Scientist: How does a small helical binder grip a site made mostly of loops, where exposed nonpolar side chains lie among charged ones? The target is ADP-ribose pyrophosphatase from Allocoleopsis.

Target sequence: MEPDIRLRISVMGLFIQSDTVLMIHKMTGPEPDCWDLPGGGLQPGEPIIQALKREIREETGLSEIRVGKLLTLVEGFFPNWRGQLLHSLSIIYQCAVESDSVVYPTGDREVGTKGVQWLPVAELTPDLCSTRSWKALQALDLIKT

Starting minibinder: NEQWRRLNEIALIIVQGQRKGKISLEKRDEYLAILENHMDELKEGKDFDFDGAMEEMGRIMSLFQ

Predicted starting complex, target first:
């Protein structure tokens, strides 16, 4: 039997504010019960920046964001996700909120039990984070190895 | 939001069941896949059969010892 492989291309935003990072709690997905970056999968035909803004609005309620530089790409292979081998490619941008407003989760349907939070970078460890979020923090040199 | 919260609570029970050795990693992934299908239906904004989803997840969780 040949393995069933699903390719997923995702776009994610890394937001840093006052030594904190904007994270969402994921209870499901290939790495359940962890902190992940806001973002999600591209829809066919959808431009990358539009997808990024759409997913961030859906997950965090933020609509006034500035998309900066492409930070990194994170590839992952996750066996046994929804009966498939997930081949994940995550495109990660540096982002900023254009207002000083604190983000308040508004009942985003994709967020886990711990919600959406600005987390102190100093409190994060690799075992608390999704692979892609940890690698993004490493790419900005915001965490100690 | 209450339906989403309940689905996430079930996800926690499944993940913790595997961590406590009540179900295998393979069964955890199988049960989470079923739950994620229900989450997809809720996310799509259609008439979501919440009672049907809770009944199915209840049968699955009855397999935990």
């Amino acid at each position: 039997m040949e393995p069933d492989i699903r390719l997923r291309i995702s776009v994610m935003g890394l937001f840093i504010q006052s030594d904190t990072v904007l994270m969402i709690h994921k209870m499901t997905g290939p790495e359940p019960d962890c902190w992940d970056l806001p973002g999600g999968g591209l829809q066919p035909g959808e431009p990358i920046i539009q997808a990024l803004k759409r997913e961030i609005r859906e997950e965090t309620g933020l609509s006034e964001i500035r998309v900066g530089k492409l930070l990194t790409l994170v590839e992952g292979f996750f066996p046994n996700w929804r009966g498939q081998l997930l081949h994940s490619l995550s495109i990660i941008y540096q982002c900023a909120v254009e207002s000083d407003s604190v983000v308040y989760p508004t009942g985003d349907r994709e967020v886990g039990t711990k919600g959406v939070q600005w987390l102190p970078v100093a409190e994060l460890t690799p075992d608390l984070c999704s692979t892609r979020s940890w690698k993004a923090l490493q790419a900005l040199d915001l965490i100690k190895t | 939001n209450e339906q989403w919260r309940r689905l996430n609570e079930i996800a926690l029970i499944i993940v913790q069941g595997q961590r406590k050795g009540k179900i295998s990693l393979e069964k955890r992934d199988e049960y989470l896949a079923i739950l994620e299908n229900h989450m997809d239906e809720l996310k799509e904004g259609k008439d979501f059969d919440f009672d049907g989803a809770m009944e199915e997840m209840g049968r699955i969780m009855s397999l935990f010892q």

Colleague: It has to cover the nonpolar surface while finding partners for the charges. Here the binder's first two helices lie across the target's M27, T28 and P32, with D33, R82, R109 and E110 around them. All the structures and outcomes we discuss are model predictions, untested by experiment.

Scientist: The first variant is R19K/E36W. Binder R19 forms a salt bridge with target D33, and E36, in the second helix, rests against target T28 and R82. What happens?

Colleague: It is predicted to bind better and becomes the parent sequence. K19 keeps the salt bridge, while W36 lies against target M27, T28, W81 and R82 and hydrogen-bonds to the M27 backbone. The broad ring plausibly covers more surface, though the two substitutions cannot be judged separately.

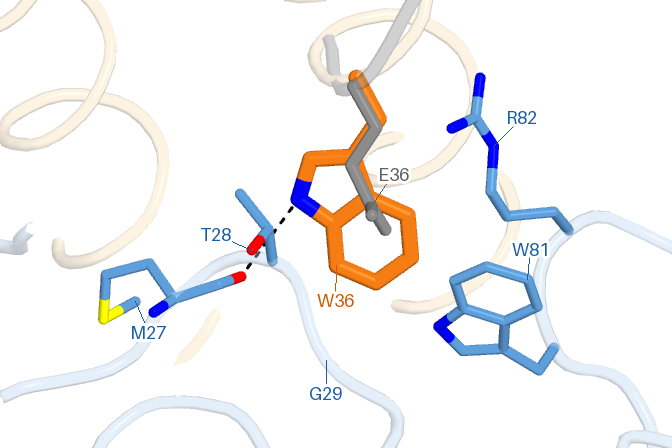
E36W is shown near target M27, T28, W81 and R82, with the old side chain gray, the new one orange and target residues blue. The close-ups each come from a single predicted structure, whose polar contacts are dashed; the description keeps to bonds found in a majority of the models.

Scientist: What about M39K? That second-helix methionine only grazes target T28.

Colleague: Computed binding goes down. The lysine just brushes target T28 and R109, and binder A11, V15 and W36 lose contacts with target M27. A positive charge near R109 may unsettle the fit.

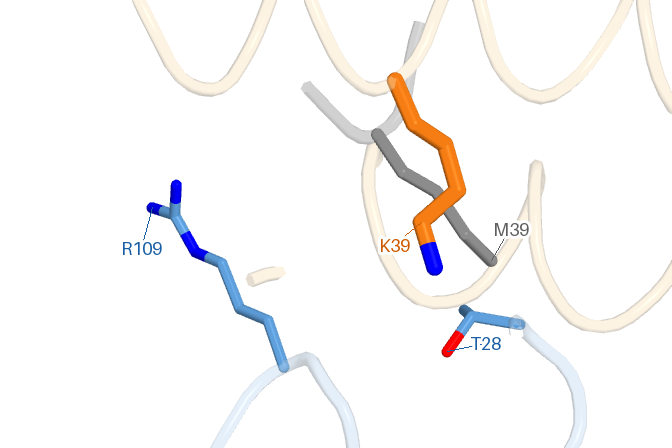
M39K is shown with target T28 and R109.

Scientist: And A11D, where the first helix sits against target M27?

Colleague: It ranks far lower, with no reliable placement of the binder. Pressing a carboxylate against methionine would probably strip away its water without offering a polar partner.

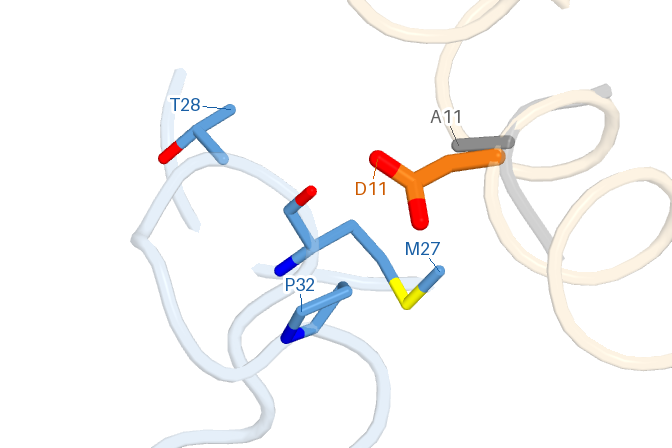
A11D is overlaid on the earlier pose, near target M27, T28 and P32.

Scientist: Next is L12D/K43Q. Binder L12 touches target M27 and D33, while K43 touches R109 and pairs with E110.

Colleague: Computed binding goes up, and both are carried forward. D12 sits near the like charge of target D33 and Q43 scarcely reaches R109, which hardly explains the gain. However, binder N8 now hydrogen-bonds to the R109 backbone, and binder D40 gains a salt bridge to its side chain. Removing the lysine may make room for that arginine.

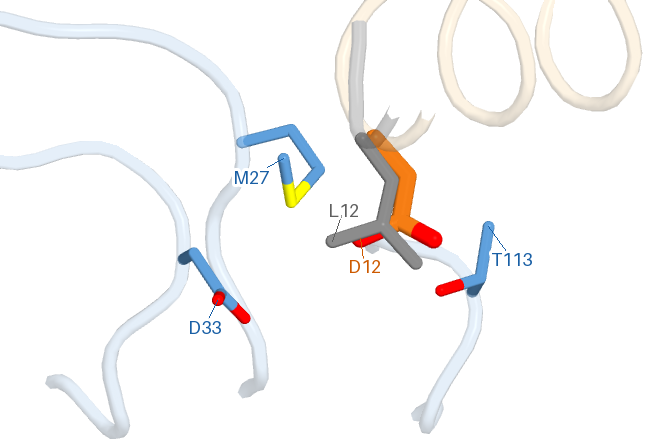
L12D is shown with target M27, D33 and T113.

Scientist: How does R28Y fare? The arginine, in the second helix, lies against target P32.

Colleague: It is predicted to bind much worse. Tyrosine makes only glancing contact, and binder L32 loses its hold on the proline too. A rigid ring may be unable to follow the surface as arginine's flexible chain does.

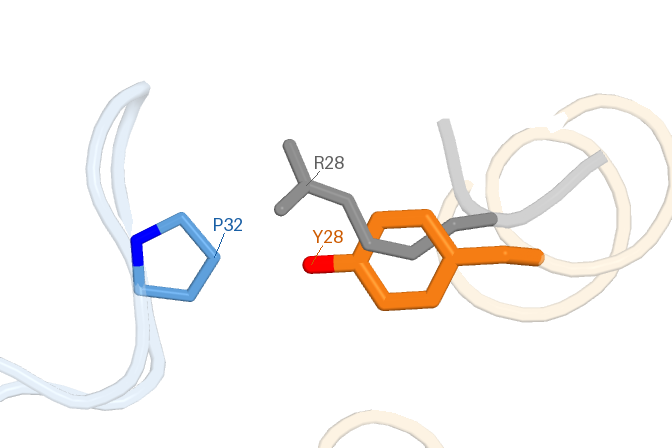
R28Y is shown with target P32.

Scientist: G45D changes a binder loop residue that has no lasting contact with the target.

Colleague: That variant ranks higher and is the new parent sequence. The aspartate makes no lasting contact either, so the interface offers no explanation. An effect on the loop's shape or the binder's overall charge is possible.

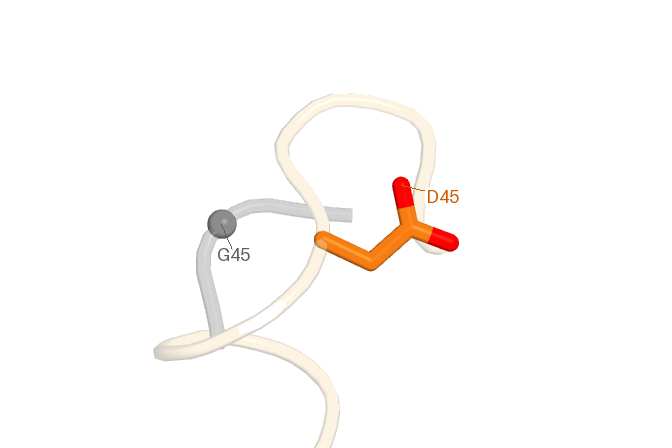
G45D is shown with no target residue close enough to draw.

Scientist: Then D12Y/A33E? Binder D12 is near target D33, and binder A33 touches target R82.

Colleague: Computed binding is essentially unchanged, so the parent sequence stays. Y12 reaches target H25, M27, D33 and K114, and E33 touches R82 without forming a salt bridge. Extra contact need not bring a gain, although the two substitutions could be offsetting each other.

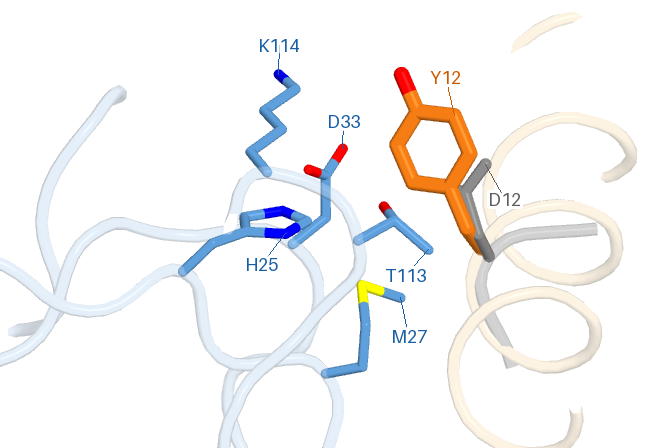
D12Y is shown with target H25, M27, D33, T113 and K114.

Scientist: Consider D40E/Q43S in the second helix. D40 forms salt bridges with target R82 and R109, and Q43 now hydrogen-bonds to R109.

Colleague: Computed binding drops sharply, and no dependable complex emerges. Glutamate keeps the charge but extends it farther, while serine may be too short to reach R109. Either could be responsible.

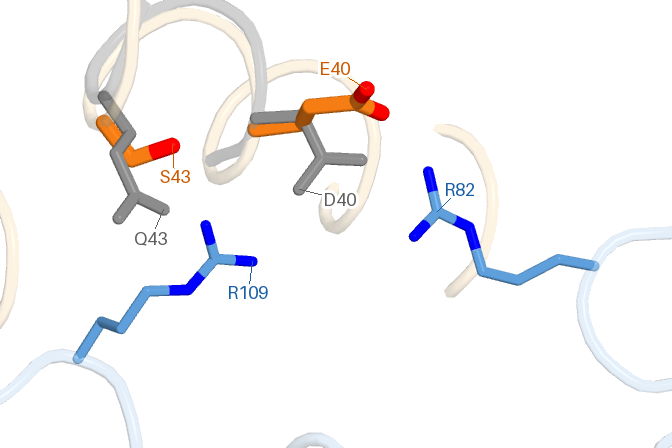
D40E and Q43S are overlaid on the earlier pose, beside target R82 and R109.

Scientist: What of D29A/D40Y? Binder D29 lightly touches target N80, and D40 sits between the two arginines.

Colleague: It ranks much lower, and the binder adopts a different pose, with A29 against target I91 and Y40 against target P44. Losing the charge that held the arginines may release the original arrangement.

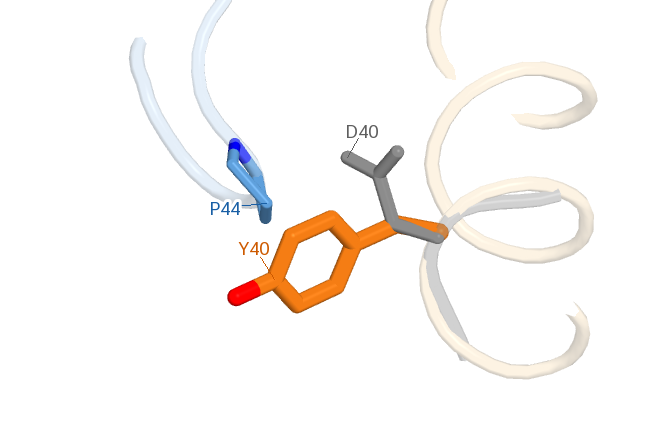
D40Y is shown near target P44, with the old binder overlaid on the new pose.

Scientist: And D40T alone, replacing that same partner of target R82 and R109?

Colleague: The variant is predicted to bind far worse and has no convincing pose. This isolates position 40: threonine can hydrogen-bond, but it is neutral and branched, and apparently cannot stand in for the carboxylate.

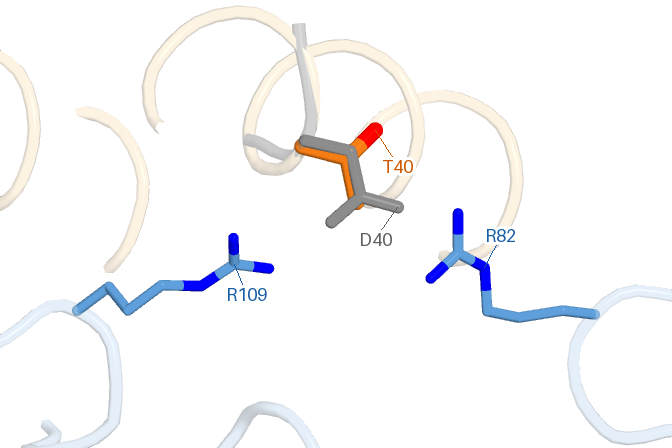
D40T is overlaid on the earlier pose, beside target R82 and R109.

Scientist: A11M changes the alanine that touches target M27. What does that do?

Colleague: Computed binding falls steeply. The methionine reaches target M27 and T28, but binder N8 loses its contacts with target R109 and G112, and binder W4 leaves D108. Together with the aspartate result, this suggests that only a small side chain lets the helix sit close.

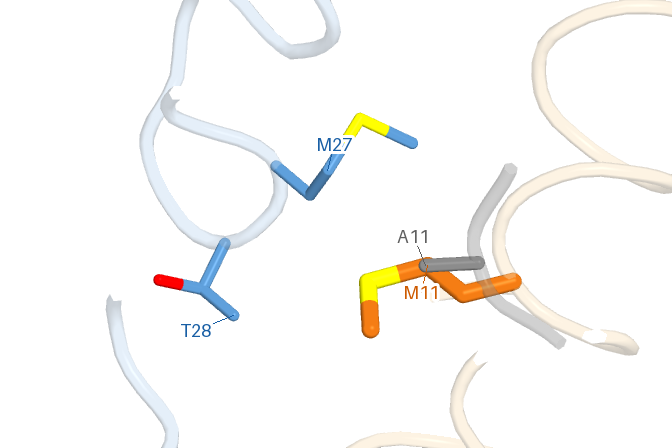
A11M is shown with target M27 and T28.

Scientist: Now N8V/D40M. Binder N8 hydrogen-bonds to the target's R109 backbone and touches G112, while D40 pairs with R82 and R109.

Colleague: This ranks far below the parent sequence, without a trustworthy pose. Neither nonpolar side chain can supply the original polar interactions. Since changing D40 alone can do as much harm, the cost of N8V is unclear.

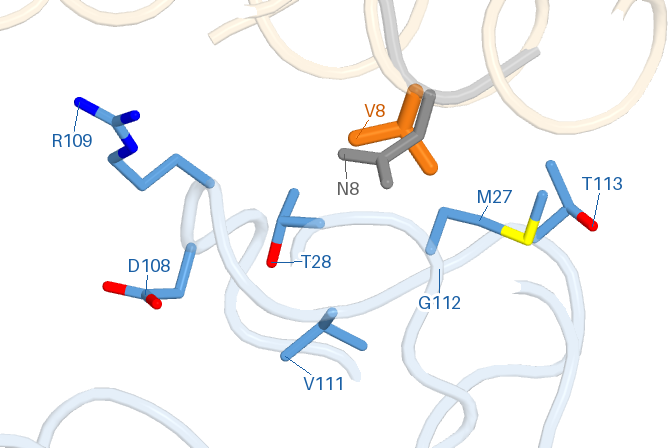
N8V is overlaid on the earlier pose, near target M27, T28, R109 and G112.

Scientist: How about N37G/D40T? Binder N37 hydrogen-bonds to target R82, one of the arginines D40 pairs with.

Colleague: It is predicted to bind much worse, and the binder's position is again uncertain. Glycine removes a hydrogen-bonding side chain and may loosen the helix, but D40T could account for the result by itself.

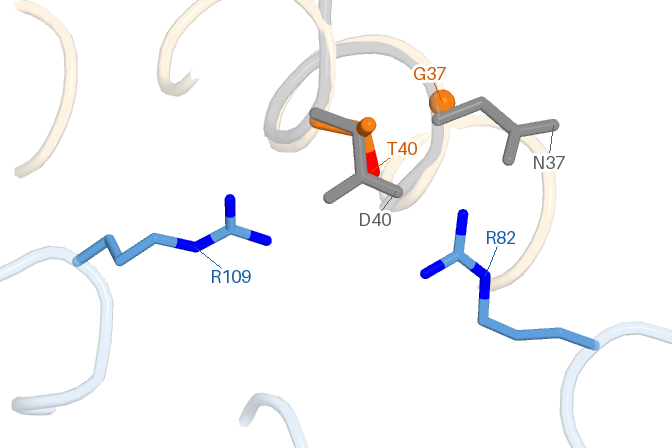
N37G and D40T are overlaid on the earlier pose, beside target R82 and R109.

Scientist: Q3R/W4F alters the start of the first helix. Q3 has no persistent target contact, and W4 lies against target D108 and R109.

Colleague: Computed binding goes up, and this becomes the parent sequence. R3 also makes no persistent contact, while F4 stays against R109. Farther along, binder D12 now touches target M27 and hydrogen-bonds to T113. The smaller ring may let the helix settle differently, though R3 could contribute.

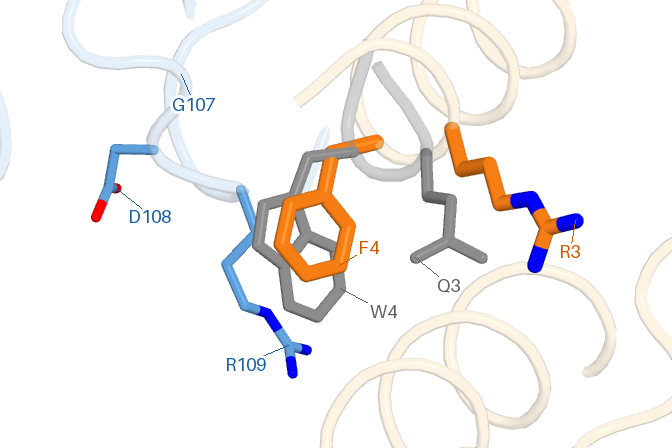
Q3R and W4F are shown with target G107, D108 and R109.

Scientist: And F4H/M39Q? Both binder residues touch target R109, and M39 also touches T28.

Colleague: That ranks far lower. Both new side chains still meet R109, and Q39 even hydrogen-bonds to it. Yet binder N8 loses its bond to the R109 backbone, and binder E9 and D12 no longer nestle against target T113. Nonpolar neighbours may position this arginine better than polar ones.

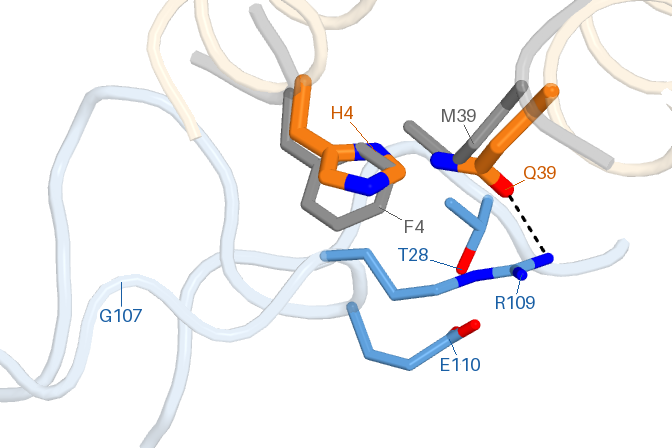
F4H and M39Q are shown with target T28, G107, R109 and E110.

Scientist: What happens with D12E/W36E? Binder D12 touches target M27 and hydrogen-bonds to T113, while W36 covers target M27, T28 and R82.

Colleague: It is predicted to bind worse. E12 keeps those contacts. E36 forms a salt bridge with target R82 and hydrogen-bonds to W81 and the G29 backbone, but no longer reaches M27. Exposed polar bonds may not repay the loss of the ring, though E12 could share the blame.

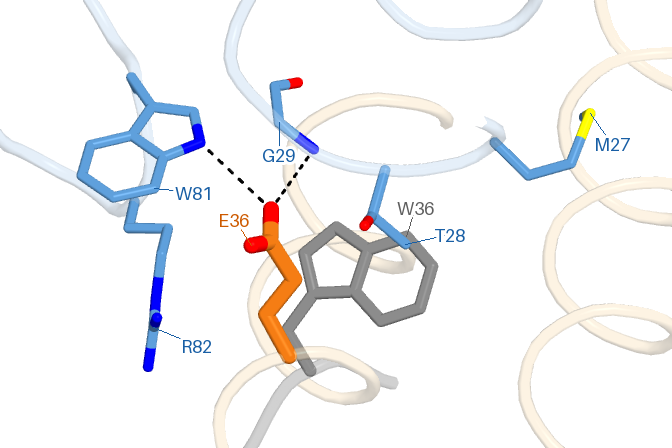
W36E is shown with target M27, T28, G29, W81 and R82.

Scientist: And R28G, at the binder arginine resting on target P32?

Colleague: Computed binding goes down a long way, with no well-defined pose. Glycine leaves nothing to cover the proline and may weaken the helix. As with tyrosine, the arginine's long, flexible chain seems to be missed.

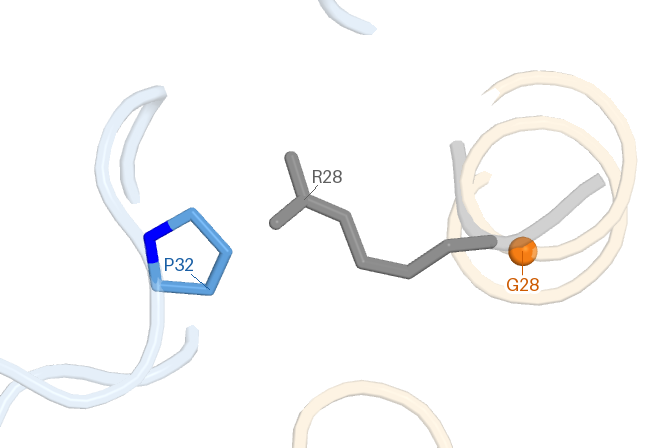
R28G is overlaid on the earlier pose, beside target P32.

Scientist: So which design ranks highest overall?

Colleague: The one carrying Q3R/W4F/L12D/R19K/E36W/K43Q/G45D. It is predicted to bind far better than the starting design, and its interface is modelled with confidence.

Final sequence: NERFRRLNEIADIIVQGQKKGKISLEKRDEYLAILWNHMDELQEDKDFDFDGAMEEMGRIMSLFQ

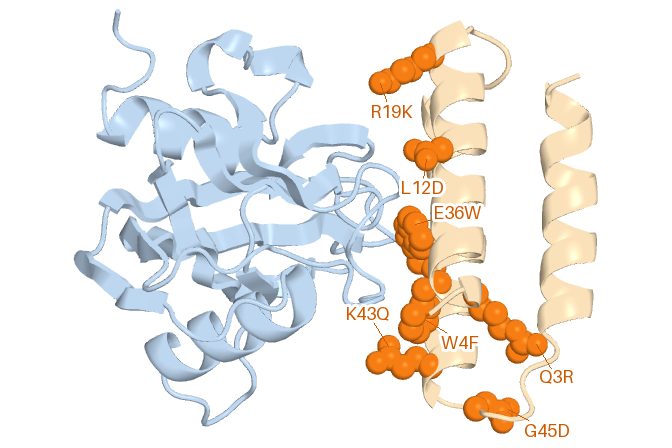
The final complex shows the target in pale blue and the binder in pale orange, with side chains that differ from the start as orange spheres.

Scientist: What does this target want from a binder?

Colleague: The predictions favor close cover over the target's M27, T28 and P32: a small alanine at binder position 11, a long, flexible arginine at 28 and probably a broad aromatic ring at 36, supported by V15 and L32. They also favor aspartate at binder position 40, between target R82 and R109.

Less directly, they support nonpolar binder residues at 4 and 39 beside target R109, hydrogen bonds from binder N8, N37 and Q43, and a positive residue at 19 facing target D33. Binder position 12 appears more tolerant. The changes to avoid are bulk or charge at 11, a ring or glycine at 28, lysine at 39, and giving up the aspartate at 40.